# A minibinder against a cyanobacterial pterin-4-alpha-carbinolamine dehydratase

The starting design was a 69-residue minibinder that sat with its fourth strand paired to a strand of the target and its helix laid across the neighbouring helical surface. The target was a putative pterin-4-alpha-carbinolamine dehydratase from Cyanophyceae.

Target sequence: MSELLSEASIKEKISSLTDWDKIGTSLRRTKKLENFVEAIAFVNKLVEPAEVANHHPDISISYNKVTINLTTHDAGGLTQKDFDLAKVISQIE

Starting binder: MRIVEIREESPDRYVAVFEDGSRLIFERRGGNIEVAFEPPPDAPDDEELRRRKYLRYAAKAQEVARRFA

Predicted complex (target, then binder):
Amino acid sequence: MSELLSEASIKEKISSLTDWDKIGTSLRRTKKLENFVEAIAFVNKLVEPAEVANHHPDISISYNKVTINLTTHDAGGLTQKDFDLAKVISQIE
Amino acid sequence: MRIVEIREESPDRYVAVFEDGSRLIFERRGGNIEVAFEPPPDAPDDEELRRRKYLRYAAKAQEVARRFA
């Protein structure tokens, strides 16, 4: 069962998570690739981590930019699942 | 799931149609390229399934991306 994280926990977890911003009740990262083909290739690399975690981000693709939003919709905000997946995604080139 | 048709509706709009009737829409707007996902018209209203399919189907669109870019 995923529990909403406290504000104190969120602040602590964000401090160790680079390239992600807290936007409302979500984590957001935008990765800029060389071009559109590389943006799609990056999206392909997100499939396995999302499947393994059974947690799928909202994705937006705008030419060479991929925006990733993570939140736990059933909990109405951020849970450990969001931070675990964000950490994994941060390691994908 | 595989793409069964790539439809060039204009030089600025390609549609990849999948076996289940879902579509990925590639569109140029003001110098940008946007990618949208449309489930089949009779698909259930299930946002988690929609997020899962968007990710899976966008990942399969490499060849369309090369043609559109």

All structures and binding effects described here came from computation, not measurement.

Along the binder's strand, I33 and V35 made backbone hydrogen bonds to target Y63 and I61, and joined binder F26 and A65 around target F36. The binder's helix ran from R51, against target D58 and H73, through L55, on target L46 and V47, to R66, on target V37. Binder R56 formed a salt bridge with target E51. Each trial made substitutions in the best design so far, the current lead, and was judged against it.

## The paired strand and the helix beside it

Trial 1 made Y54L+V64I in the binder's helix. Y54 had rested on target I59, while V64 had no lasting contact with the target. Predicted engagement of the target waned sharply, and the variant could not be placed reliably. Losing the broad aromatic ring may have mattered, but the substitutions were not tested apart.

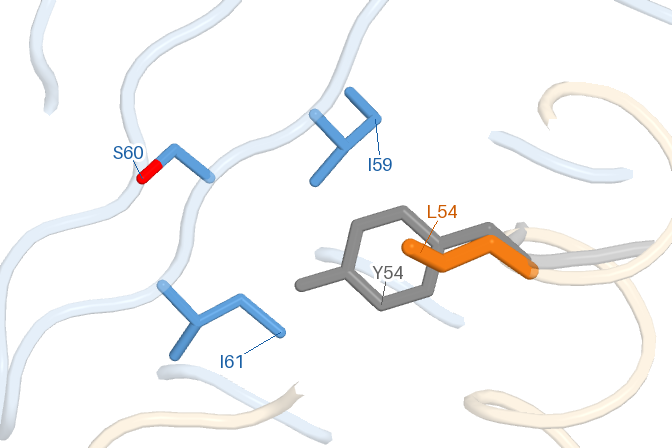
Binder Y54L is shown near target I59, S60 and I61, with the old side chain gray, the new one orange and the target's residues blue. Each close-up shows one of several predicted models, with close polar atoms joined by dashes; only those that persist from model to model count as bonds in the text.

Trial 2 combined V35A+Y54L+A59S. V35 had lain against target F36 and I61, Y54 against target I59, and A59 against target N44. With these substitutions made, computed binding went far down, and no dependable pose emerged. Trimming hydrophobic side chains on both strand and helix plausibly left too little buried surface.

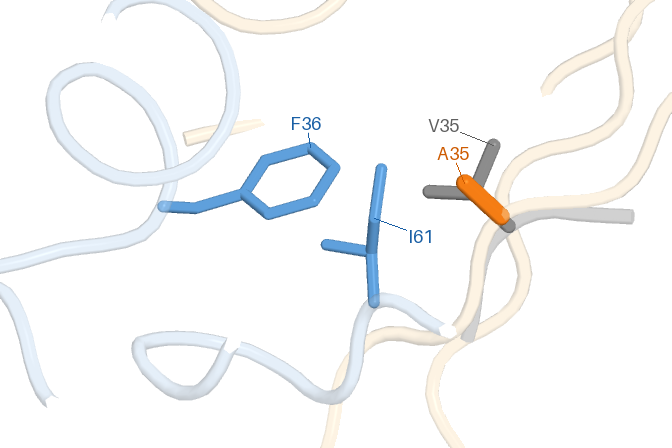
Binder V35A is shown with target F36 and I61.

Trial 3 paired I33V+R51F. I33 had touched target F36 and Y63, and R51 had lain along target D58 and H73, hydrogen bonding to the histidine. Introduced into the binder, the pair gave a predicted affinity that was badly compromised. The binding geometry was uncertain, but valine has less reach than isoleucine and phenylalanine cannot replace arginine's hydrogen bond, so either could have contributed.

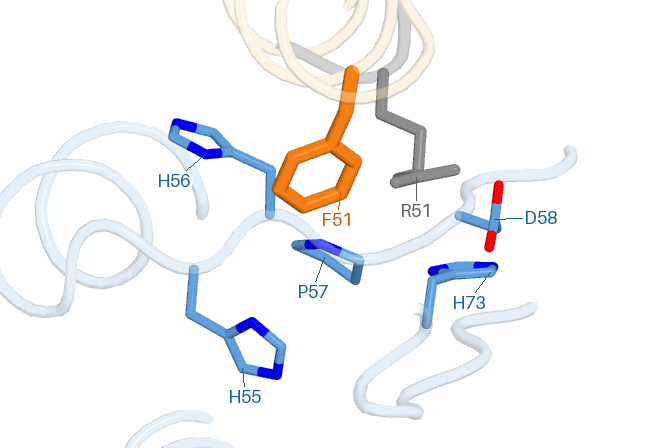
Binder R51F, with the variant laid onto the earlier design's pose, is shown near target H56, D58 and H73.

Trial 4 introduced aromatic rings with I33Y+A59Y+A61F. I33 had contacted target F36 and Y63, A59 had met target N44, and A61 had only grazed target I40. Modelled engagement fell steeply, leaving no trustworthy arrangement of the chains. Rings in place of alanines may have held the helix off the target, although the strand substitution could also have interfered.

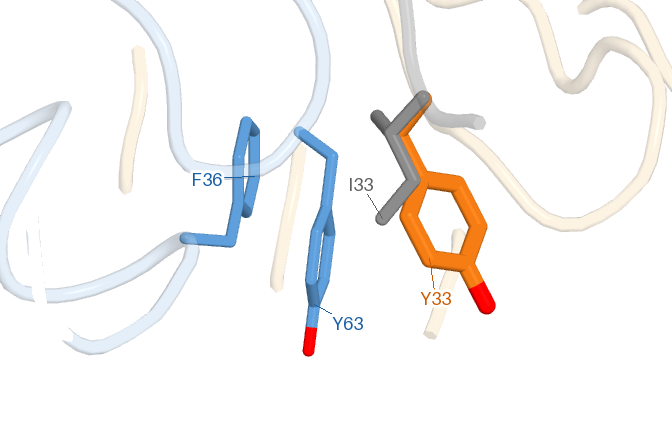
Binder I33Y is shown beside target F36 and Y63.

Trial 5 was F26A+R51W+A59Q. F26, on the binder's third strand, had leaned on target F36, while R51 had met target D58 and H73, and A59 target N44. Binding was predicted to go down a long way, and the complex was too uncertain to read. Lost aromatic packing, a lost hydrogen bond and crowding near target N44 were all possible causes.

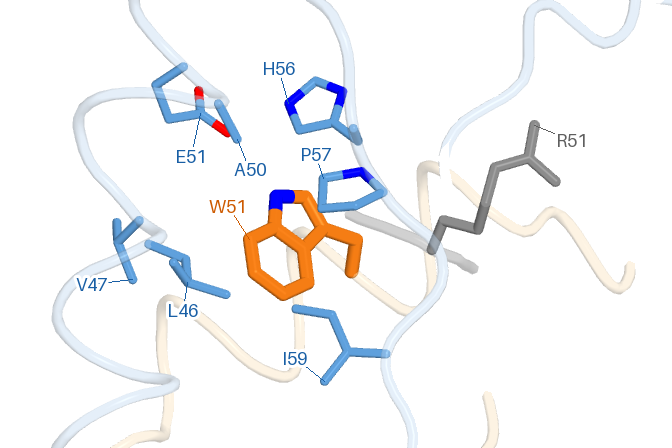
Binder R51W is shown with target residues including V47, E51, H56 and I59.

Trial 6 took V35A alone, shortening the strand residue that sat against target F36 and I61. The expected affinity was compromised, though less severely than in trial 2. Again there was no reliable pose. Valine's branched side chain both favours a strand and covers nonpolar neighbours, and alanine probably did each job less well.

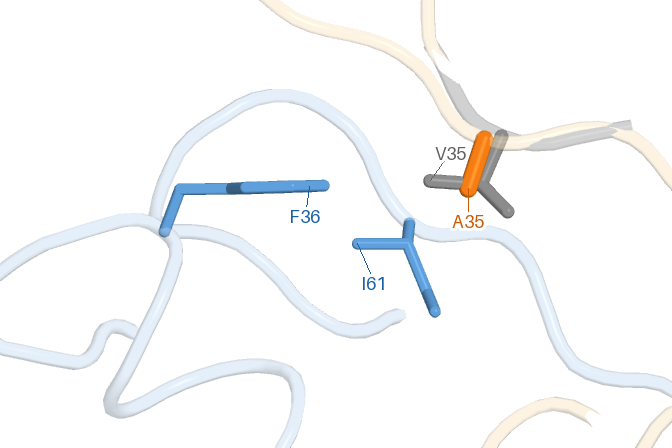
Binder V35A is shown next to target F36 and I61.

Trial 7 made I33V+V35I+A61L. The strand residues I33 and V35 had together covered target F36, I61 and Y63, and A61 had brushed target I40. Predicted engagement waned, with no well-defined placement of the binder. Every new side chain was still aliphatic, which suggested that shape mattered here as well as hydrophobicity.

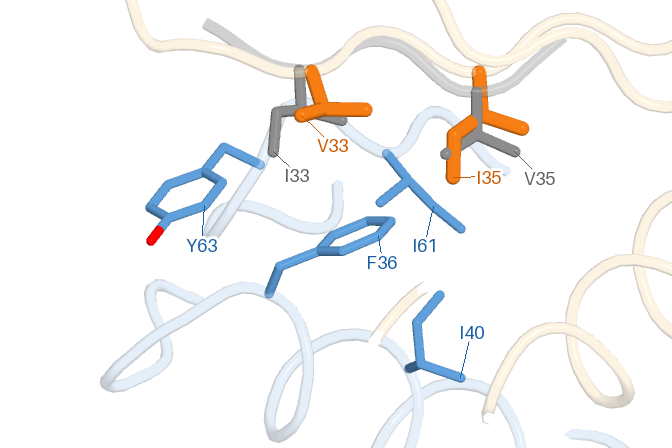
Binder I33V+V35I is shown with target F36, I40, I61 and Y63.

Trial 8 put R51W+R52E+A59S into the helix. R51 had contacted target D58 and H73, R52 target H56, and A59 target N44. Once these were made, computed binding dropped heavily and the pose was unresolved. Removing both arginines and adding a carboxylate may have suited this region poorly, given the acidic target residues E51, D58 and D74.

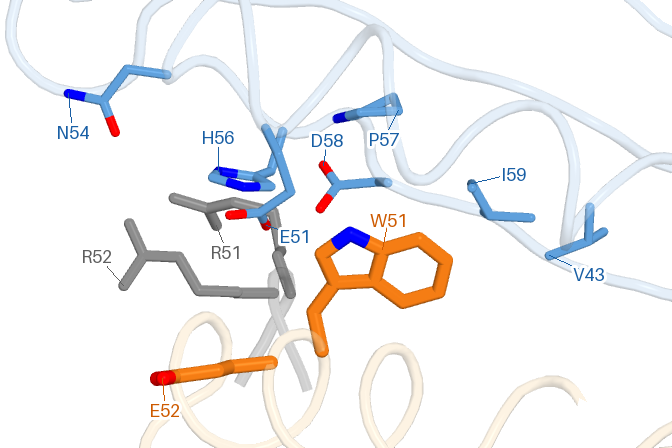
Binder R51W+R52E is shown with target residues including E51, H56, P57 and D58.

## Around target I40, N44 and S62

Trial 9 was A61S, at a helix position that had made only glancing contact with target I40. Introduced into the binder, it gave an improved predicted affinity, and the variant became the current lead. Serine still only grazed target I40, while on the binder's strand N32 gained a hydrogen bond to target S62. A small shift in seating was possible, but the local contacts did not explain the gain.

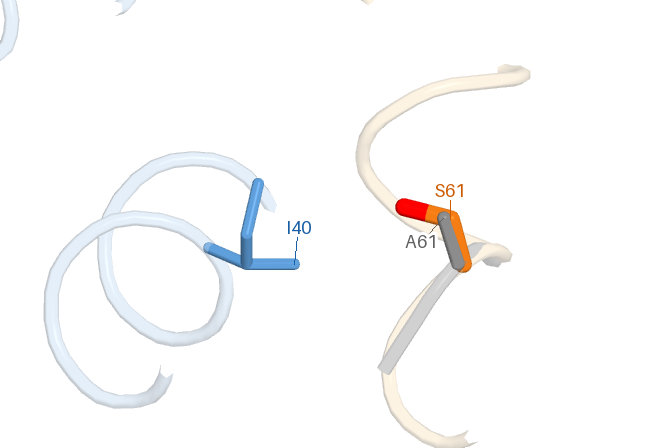
Binder A61S is shown near target I40.

Trial 10 added N32D+A59G. N32 had hydrogen bonded to target S62, and A59 had pressed against target N44 and made a backbone hydrogen bond to it. Modelled engagement intensified greatly, and both substitutions joined A61S in the current lead.

D32 kept the bond to target S62, settled against that residue and also hydrogen bonded to the backbone of target Y63. G59 only skimmed target I40, V43 and N44. Meanwhile binder E34 let go of target S62, and binder V35 lost its backbone bond to target I61. A carboxylate is a good acceptor for hydroxyl and backbone NH groups, and removing a methyl may have eased the helix's fit, but the credit could not be divided.

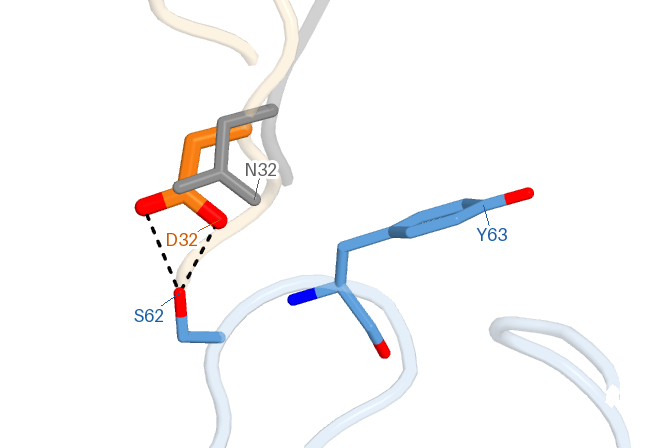
Binder N32D is shown with target S62 and Y63.

Trial 11 made F26H+R52W+A58R. F26 had rested on target F36 and R52 on target H56, while A58 had just reached target I40, V43 and I61. With this set in place, predicted binding went far down, and no credible pose remained. Pointing a long, charged arginine into that nonpolar patch was a likely cost, though the other substitutions may have added their own.

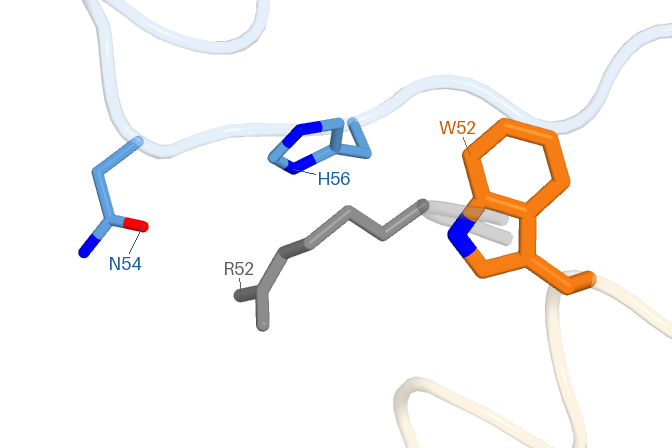
Binder R52W, with the variant laid onto the earlier design's pose, is shown near target N54 and H56.

Trial 12 was F26P+D32N+Q62V. F26 had contacted target F36, D32 had bonded to target S62 and Y63, and Q62 had lain on target I40 and A41. The computed affinity was severely compromised, and the binder had no settled position. Proline lacks a backbone NH and could have disrupted the binder's sheet, while restoring asparagine may have weakened the hold on the target's strand.

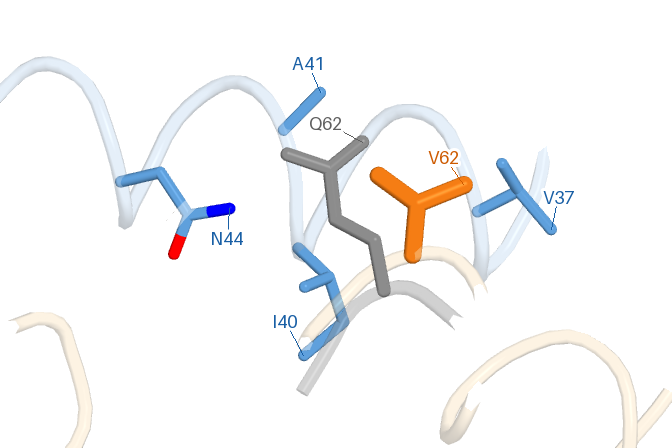
Binder Q62V is shown with target V37, I40, A41 and N44.

Trial 13 tested G59V alone, where glycine had scarcely touched target I40, V43 and N44. Predicted engagement waned sharply. Valine lodged against target N44 and V47 and made a backbone hydrogen bond to the asparagine. Binder R51 also reached target H56, and binder Q62 bonded to target N44. However, binder D32 lost its packing on target S62 and its bond to target Y63, and binder L55 left target L46. The likely reading was that bulk here reseated the binder, trading valuable contacts for poorer ones.

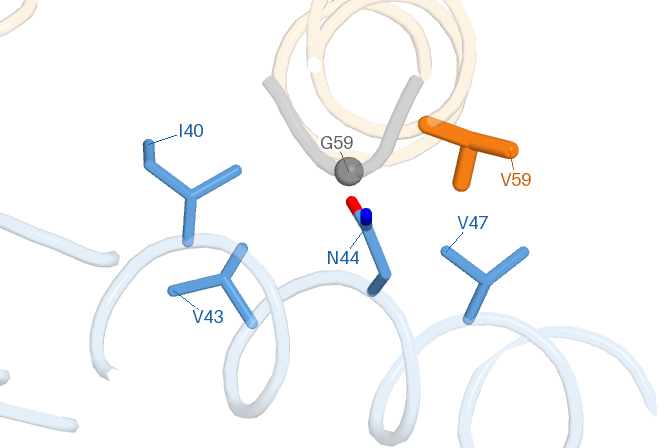
Binder G59V is shown among target I40, V43, N44 and V47.

## The helix face and the binder's C-terminus

Trial 14 combined P40A+A58L+A69Q. P40, in a binder loop, had made no persistent target contact. A58 had lightly touched target I40, V43 and I61, and the terminal A69 had brushed target F36 and V37. With these substitutions, computed binding went up, and all were carried into the current lead.

L58 now sat firmly on the patch that alanine had only grazed. Q69 lay against target N35, F36 and V37 and hydrogen bonded to the backbone of the latter pair, while binder A40 still had no steady contact. Binder L55 took over from Y54 on target I59. Leucine probably filled spare hydrophobic space, and glutamine may have capped the exposed backbone at the start of the target's helix, but this trial isolated neither effect.

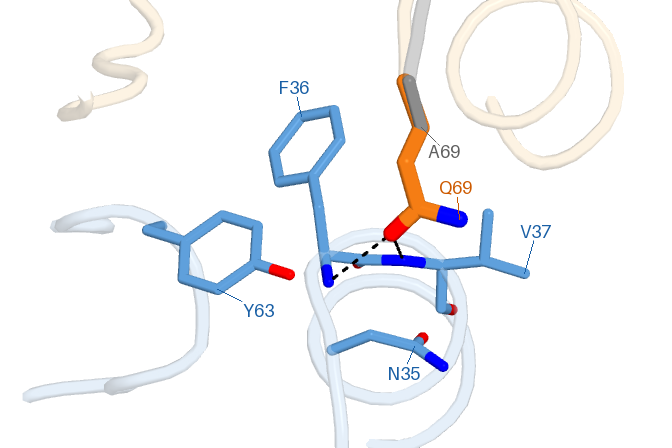
Binder A69Q is shown with target N35, F36, V37 and Y63.

Trial 15 made L58Y, replacing the leucine seated on target I40, V43 and I61. Introduced alone, it gave a predicted affinity that was greatly compromised, with no convincing pose. Tyrosine is longer, carries a rigid ring and ends in a hydroxyl, so it was probably too large or too polar for this aliphatic site.

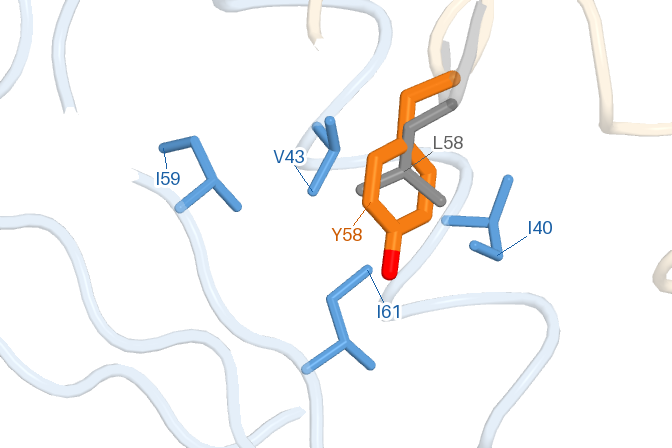
Binder L58Y is shown with target I40, V43, I59 and I61.

Trial 16 was Q62I, at a helix position where glutamine had rested on target A41. Modelled engagement persisted essentially unchanged, and the current lead kept Q62. Isoleucine touched target I40 as well as A41. The added nonpolar contact may have been offset by the lower helix preference of a beta-branched residue.

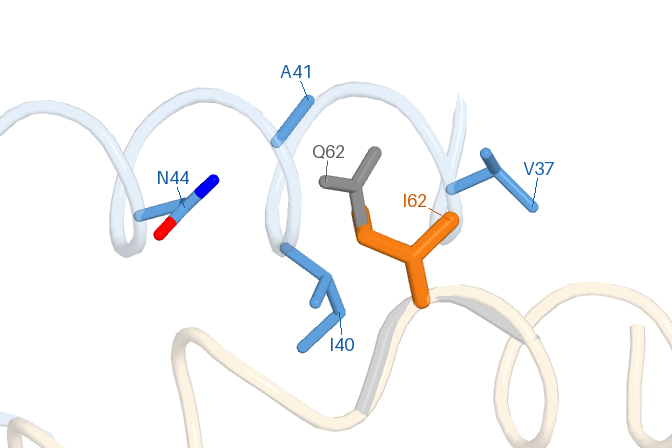
Binder Q62I is shown near target V37, I40, A41 and N44.

Trial 17 restored starting residues with D32N+L58A+G59A. D32 had bonded to target S62 and Y63, L58 had covered target I40, V43 and I61, and G59 had skimmed target V43 and N44. With these reversions, predicted binding went far down. N32 kept only the hydrogen bond to target S62, and A58 hardly reached its patch. A59 regained its packing and backbone bond with target N44, and binder E34 returned to target S62. Those recovered contacts apparently could not make up for the hydrophobic packing and the bond to target Y63.

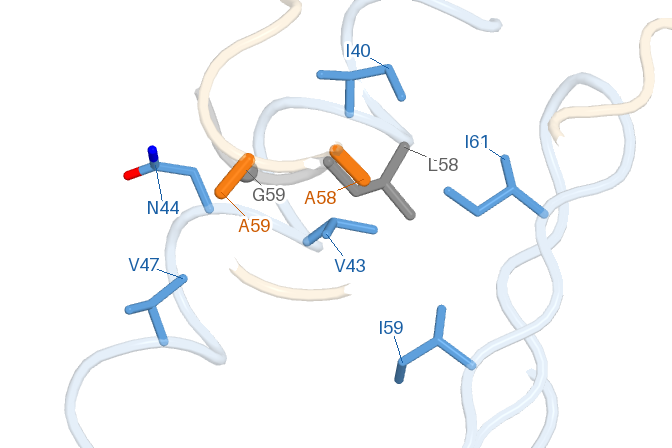
Binder L58A+G59A is shown with target residues including I40, V43, N44 and I61.

Trial 18 made G59A+Q69A. G59 had lightly touched target V43 and N44, and Q69 had lain on target N35, F36 and V37, bonding to the backbone there. The expected affinity was compromised. A59 pressed on target N44, while A69 lost the hydrogen bonds and only brushed target F36 and V37. Binder Y54 replaced L55 on target I59, and binder Q62 bonded to the backbone of target V37. Losing the apparent helix cap, restoring the methyl at binder position 59, or both could have accounted for the decline.

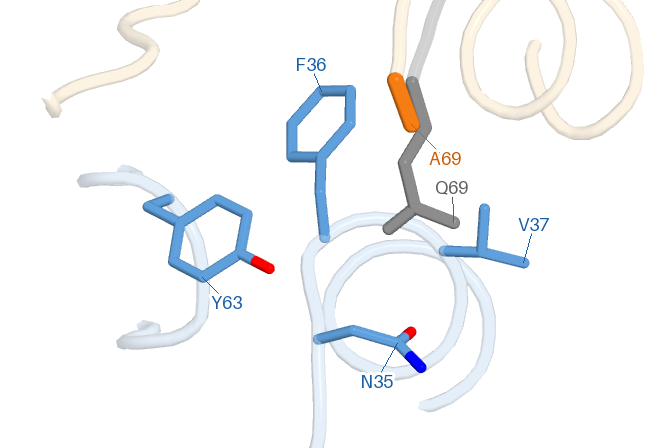
Binder Q69A is shown with target N35, F36, V37 and Y63.

## The interface as a whole

The best design was the one from trial 14, carrying N32D+P40A+A58L+A59G+A61S+A69Q. It was predicted to bind far better than the starting design, with a confidently modelled interface.

Final binder: MRIVEIREESPDRYVAVFEDGSRLIFERRGGDIEVAFEPAPDAPDDEELRRRKYLRYLGKSQEVARRFQ

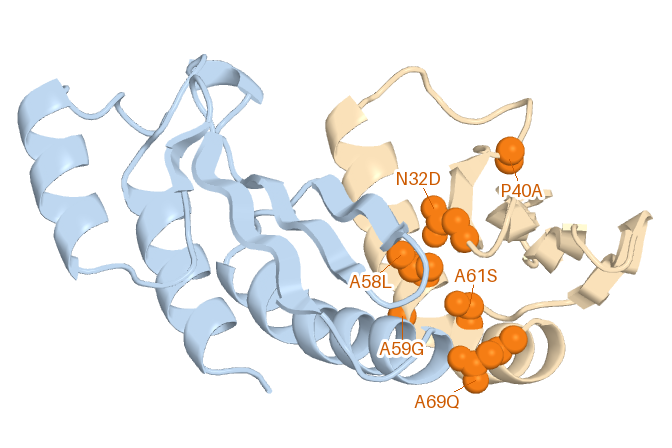
The whole final complex is shown with the target pale blue, the binder pale orange and the side chains that differ from the start as orange spheres.

The predictions favoured a closely fitted hydrophobic centre. Binder F26, I33, V35 and A65 surrounded target F36, and valine was preferred to alanine at position 35. Binder L55 covered target L46, V47 and I59, while a medium-sized aliphatic residue, L58, met target I40, V43 and I61. Next door, the best designs had glycine at binder position 59. Serine was preferred to alanine at 61 for unclear reasons, and position 62 accepted glutamine or isoleucine.

Around that centre, the favoured design used polar side chains to reach the target's backbone: binder D32 at target Y63, and binder Q69 at target F36 and V37. It also kept binder R51, R52 and R56 facing the target's histidines and acidic residues, although none of these rim positions was tested alone.

The predictions argued most directly against shrinking binder V35 to alanine, putting tyrosine at 58, or adding valine's bulk at 59. On the weaker evidence of combined substitutions, they also discouraged a charge at binder position 58, large side chains at 61, and replacing F26, I33, Y54 or the arginines at 51 and 52.